Engineer: The target is human spectrin beta chain, non-erythrocytic 5 (SPTBN5): TPTMEGSLEFKQHLLPGGRQPSSSSWDSCRGNLQGSSLSLFLDERMAAEKVASIALLDLTGARCERLRGRHGRKHTFSLRLTSGAEILFAAPSEEQAESWWRALGSTAA

The starting nanobody is: EVQVVESGGGLVQPGGSLRLSCAASGGSISSGSYYMGWYRQAPGNQHERVAIITSGGSTNYPDSVKGRFTISRDNAKNTGYLQMNSLKSEDTAVYYCATRVDYTFSAIWDYWGQGTQVTVSS

Analyst: All structures and binding effects here are computed rather than measured, so read them as predictions.

Engineer: Numbering sequentially along each chain, binder Y35 in CDR1 hydrogen-bonds to the backbone of target S53 and rests against target I54. Is the Y35→S variant predicted to bind more strongly or more weakly than the start?

Analyst: Much more strongly, so it becomes the best design so far. S35 has no steady target contact. Binder F105 gains contact with target L57, while binder H47 stops packing against target S25. Removing the bulky ring may let the surfaces settle together better, though the contacts alone don't explain so large a gain.

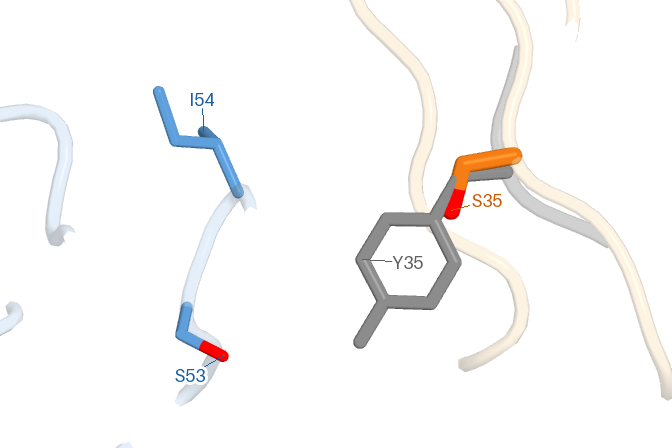
Y35→S beside target S53 and I54, with the old side chain gray, the new one orange and target residues blue. Here and below, any dashes link polar atoms that lie close in one sampled model; the text follows the consensus of the predictions, so the two can differ.

Engineer: Binder S106 in CDR3 makes a backbone hydrogen bond to target S83. Suppose we introduce S106→H. What happens to predicted binding?

Analyst: It improves, and the mutation is carried forward. H106 keeps the bond and lies against target P16 and S83. Binder I108 gains packing with target Q12, while F105 loses target L57. The larger side chain probably covers loop surface that serine cannot reach.

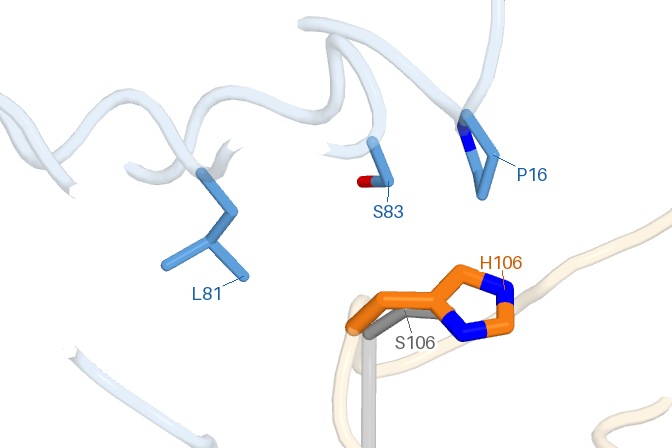
S106→H with target P16, L81 and S83.

Engineer: Binder S31 and M36 in CDR1 have no steady target contacts. Does S31→T with M36→V strengthen the modelled hold?

Analyst: No, predicted binding stays roughly where it is, and neither is kept. The new residues don't engage the target either, which likely explains the result. Elsewhere, binder S58 meets target A52, and I108 loses its packing with target Q12.

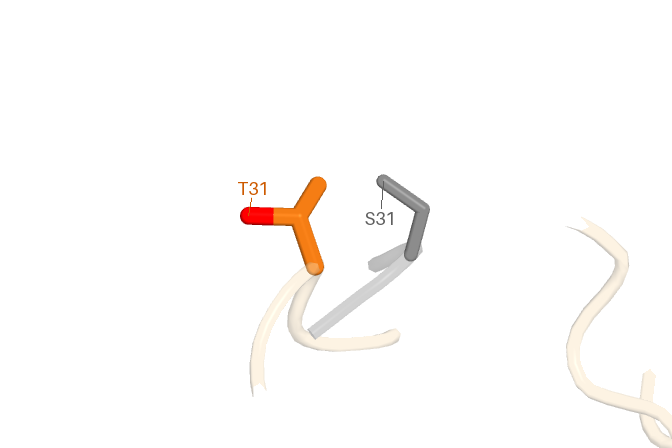
S31→T, with no target residue close enough to draw.

Engineer: In CDR3, R100 hydrogen-bonds to the backbone of target I54, and H106 touches target P16 and S83. Does R100→H with H106→I leave predicted binding intact?

Analyst: No, it is expected to impair binding severely, so both are dropped. The variant cannot be placed reliably on the target, leaving no contacts to read. Histidine may be too short to replace arginine's bond, or branched isoleucine may fit poorly at 106, but the two effects can't be separated.

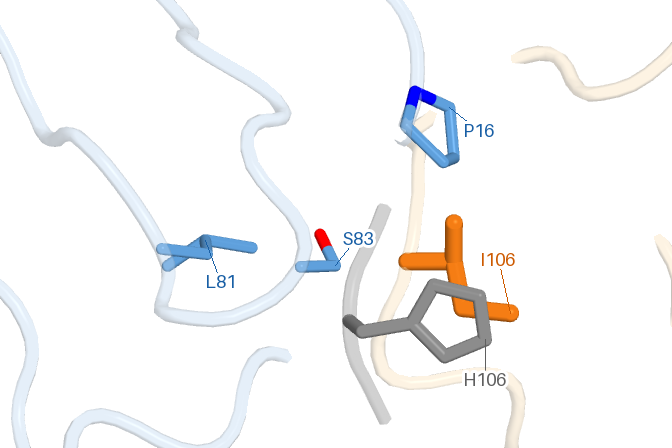
H106→I with target P16, L81 and S83.

Engineer: Binder T54 in CDR2 only grazes target M46, A52 and S53. I'm curious whether T54→V holds the target more firmly in the model than the best design so far does.

Analyst: Yes, the predicted hold is firmer, and V54 stays. It sits against target A52, as binder S58 now does, although binder T59 loses a backbone hydrogen bond to target R45. Valine replaces threonine's hydroxyl with a methyl, which plausibly suits the nonpolar alanine.

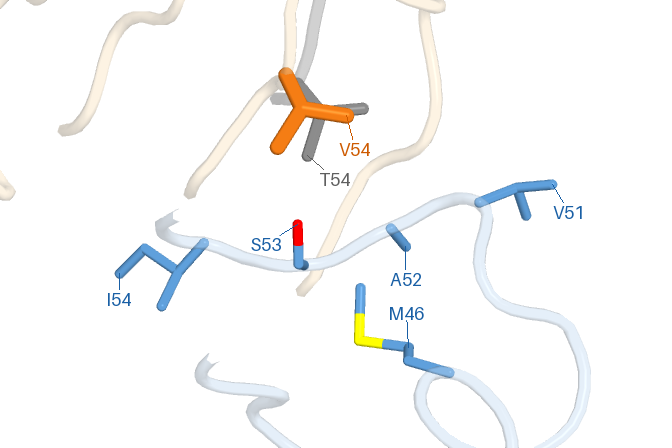
T54→V with target M46, V51, A52, S53 and I54.

Engineer: Binder S33 and Y34 in CDR1 lack steady contacts, while H106 touches and bonds to target S83. If we make S33→G, Y34→M and H106→R, do we lose predicted affinity?

Analyst: No, it stays about level, and none is adopted. G33 and M34 remain unengaged. R106 preserves the contacts with target S83 and reaches P16. Binder F105 gains packing with target D58, while S58 loses target A52. These changes may be minor or may offset one another.

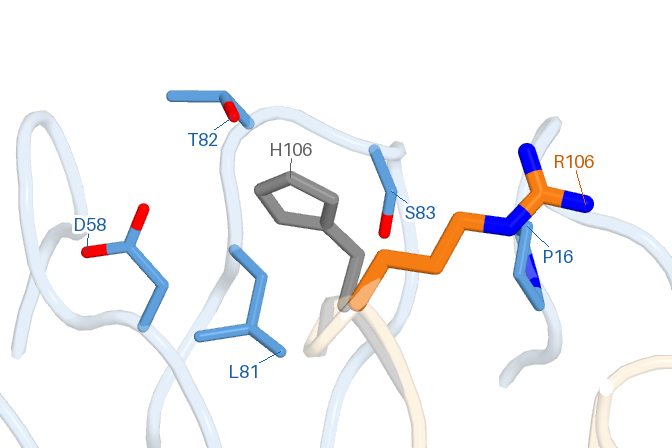
H106→R with target P16, D58, L81, T82 and S83.

Engineer: Binder I52 in CDR2 leans on target L42, and H106 still engages target S83. Is the variant with I52→W and H106→K a stronger or weaker predicted binder than the best design so far?

Analyst: Far weaker, and it is set aside. No trustworthy bound arrangement emerges. Tryptophan may be too bulky for the space beside target L42, but the lysine could also contribute.

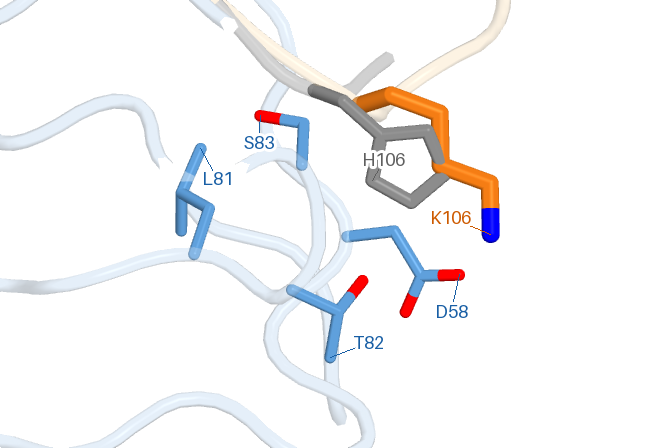
H106→K with target D58, L81, T82 and S83.

Engineer: Neither G27 nor S31 in CDR1 touches the target consistently. Suppose we introduce G27→F and S31→T. What happens?

Analyst: The prediction is little change at all, so the best design so far stands. Neither new side chain finds a partner, probably because both lie outside the interface. Binder H47 picks up target S24, and S58 loses target A52.

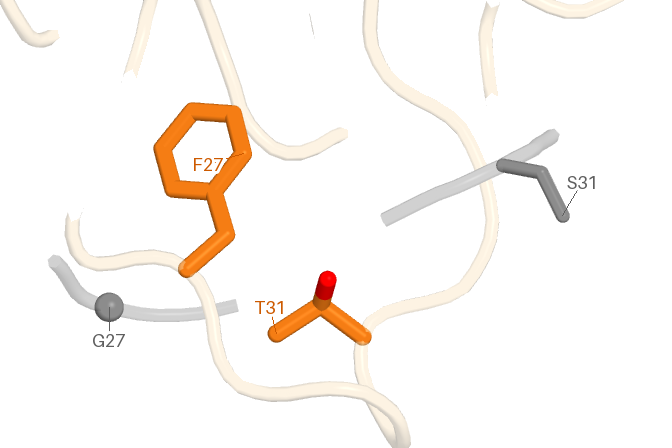
G27→F and S31→T, with no target residue near enough to show.

Engineer: In CDR2, S55 has no steady contact and S58 touches target A52, while H106 in CDR3 meets target S83. Do S55→R, S58→Y and H106→R strengthen the modelled hold?

Analyst: Yes, predicted binding strengthens, and all three are carried forward. R55 has no steady partner, Y58 lies against target A52, and R106 adds target P16 while retaining the S83 contacts. Binder F105 regains target L57, and N60 loses a hydrogen bond to target D43. Tyrosine's broad ring and arginine's long chain may cover these loops better, but no single mutation can take the credit.

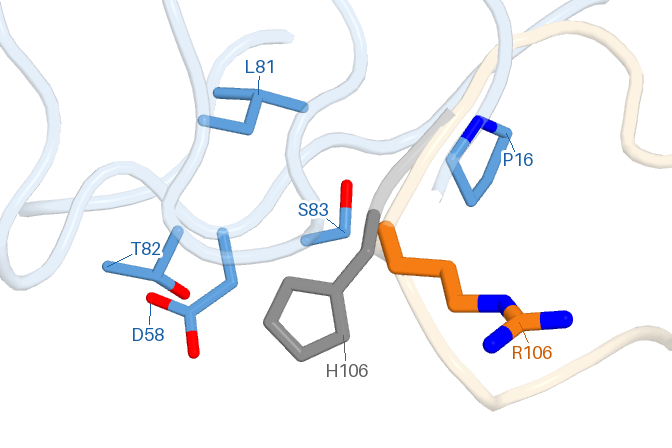
H106→R beside target P16, D58, L81, T82 and S83.

Engineer: Binder G32 in CDR1 makes no lasting contact. Does G32→S leave predicted binding intact?

Analyst: Yes, essentially untouched, and it isn't kept. S32 also stays off the target, which is the likely reason. Binder Y58 gains target V51, T59 and N60 recover their bonds to target R45 and D43, and R106 loses target P16, with no evident net benefit.

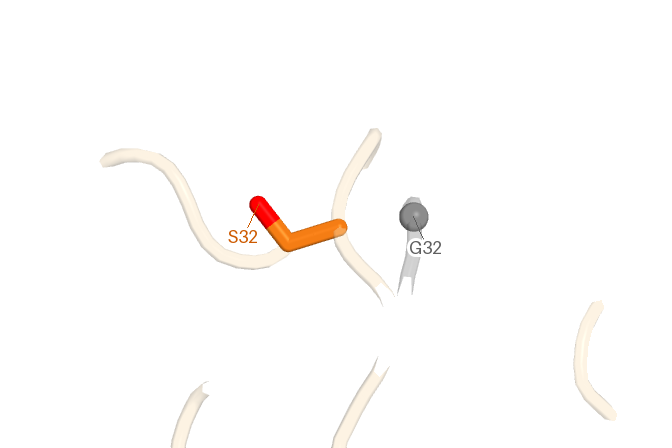
G32→S, with no target residue close enough to draw.

Engineer: Binder I52 now rests against target I54, while V101 in CDR3 has no steady contact. I'm curious whether I52→T with V101→G gives a firmer predicted hold.

Analyst: No, about as firm, and neither is adopted. T52 still touches target I54, and G101 remains unengaged. Binder Y39, R49 and V54 gain packing with target S23, D27 and I54, respectively. Binder H47 loses its backbone bond to target S25, and F105 and I108 lose target L57 and L40. Threonine is branched like isoleucine and may fill the same role.

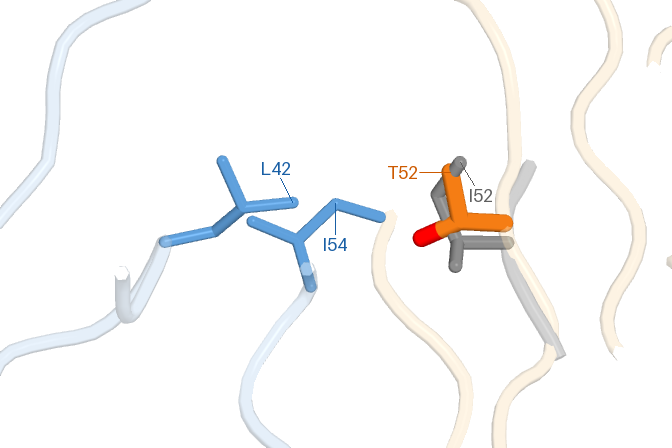
I52→T with target L42 and I54.

Engineer: Binder R55 has no consistent partner on the target. If we revert it with R55→S, do we lose predicted affinity?

Analyst: No, it is about the same, and the best design so far retains R55. S55 has no steady contact either, while binder Y58 gains target V51 and N60 bonds to target D43. This suggests the earlier gain comes from Y58, R106 or both.

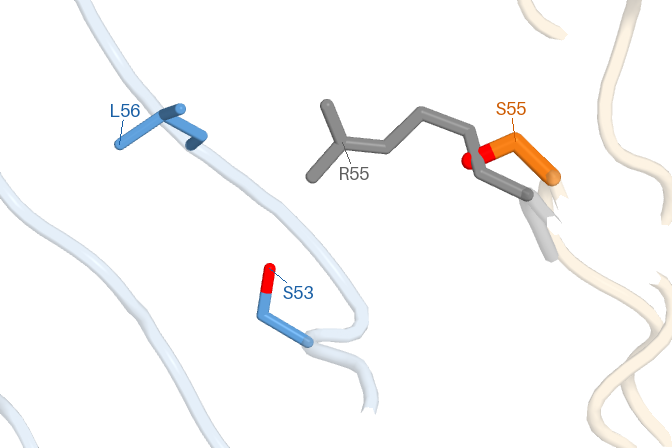
R55→S with target S53 and L56.

Engineer: Binder S33 makes no steady contact. Is the variant with S33→G alone predicted to be stronger or weaker than the best design so far?

Analyst: Neither, it is about on par, so serine stays. No contacts change, suggesting that this side chain matters little to the interface.

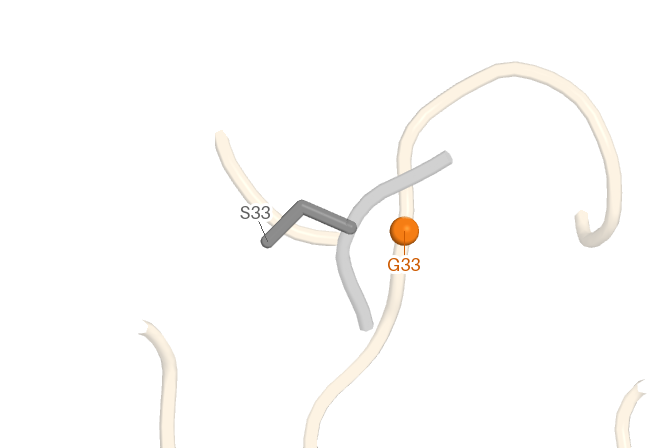
S33→G, with no target residue near enough to show.

Engineer: In CDR3, A107 sits against target P16 and Y111 against target R19. Suppose we introduce A107→I and Y111→W. What happens to binding?

Analyst: It is predicted to weaken, and both are dropped. I107 keeps target P16 and adds L57 and A85, but W111 only brushes target R19. Binder V54 gains target M46, and Y58 touches and hydrogen-bonds to target E49. However, binder F105 and R106 lose their backbone bonds to target D58 and S83, and R106 leaves target P16. The added bulk may push CDR3 out of position, costing more than the new contacts repay, though either mutation could be responsible.

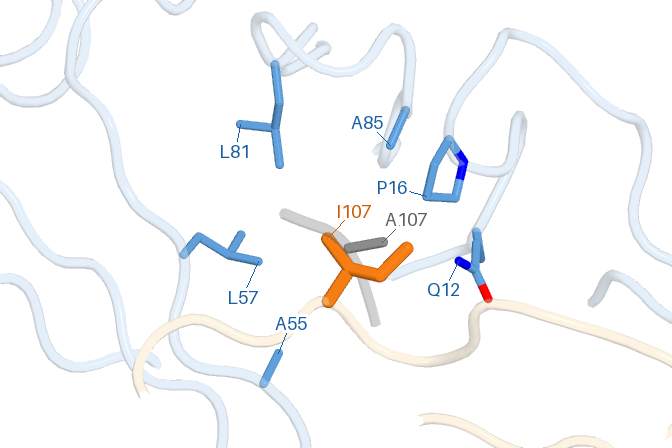
A107→I with target Q12, P16, A55, L57, L81 and A85.

Engineer: Which design is best overall?

Analyst: The one carrying Y35→S, T54→V, S55→R, S58→Y and S106→R, which is predicted to bind far better than the start, with a confidently modelled interface: EVQVVESGGGLVQPGGSLRLSCAASGGSISSGSYSMGWYRQAPGNQHERVAIIVRGGYTNYPDSVKGRFTISRDNAKNTGYLQMNSLKSEDTAVYYCATRVDYTFRAIWDYWGQGTQVTVSS

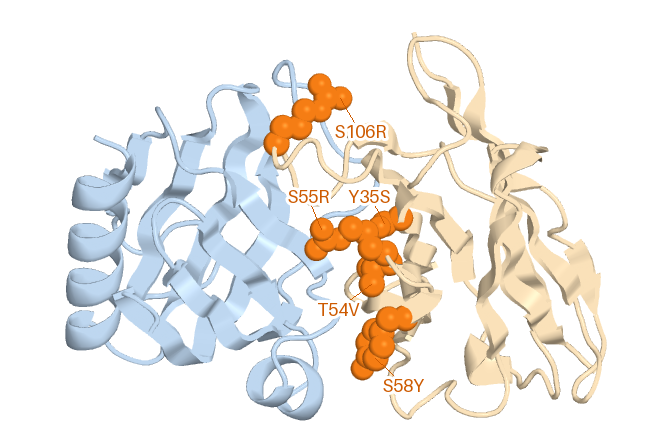
The final complex, with the target pale blue, the binder pale orange and side chains that differ from the start as orange spheres.

Engineer: What does this target want from a binder?

Analyst: The predictions favor a CDR3 that combines hydrophobic packing with backbone hydrogen bonds. Binder I108 nestles among target F10, Q12, L40, I54, A55 and I87, and aromatic F105 covers target L56 through D58. The loop's backbone bonds to target Q12, R19, D58 and S83, while R100 reaches the backbone of target I54. In the framework, R49 forms a salt bridge with target D27, and H47, Y96 and W112 line the target loop around S22 and S23. Most of these roles are inferred from contacts alone.

At the mutated binder positions, the predictions favor small serine over tyrosine at 35, nonpolar valine at 54, and histidine at 106, or arginine there alongside tyrosine at 58. The changes at 27, 31 through 34, 36, 55 and 101 show little predicted effect. It seems prudent to keep R100 and Y111, avoid extra bulk at 52 and 107, and be wary of isoleucine or lysine at 106, though each caution rests on paired mutations.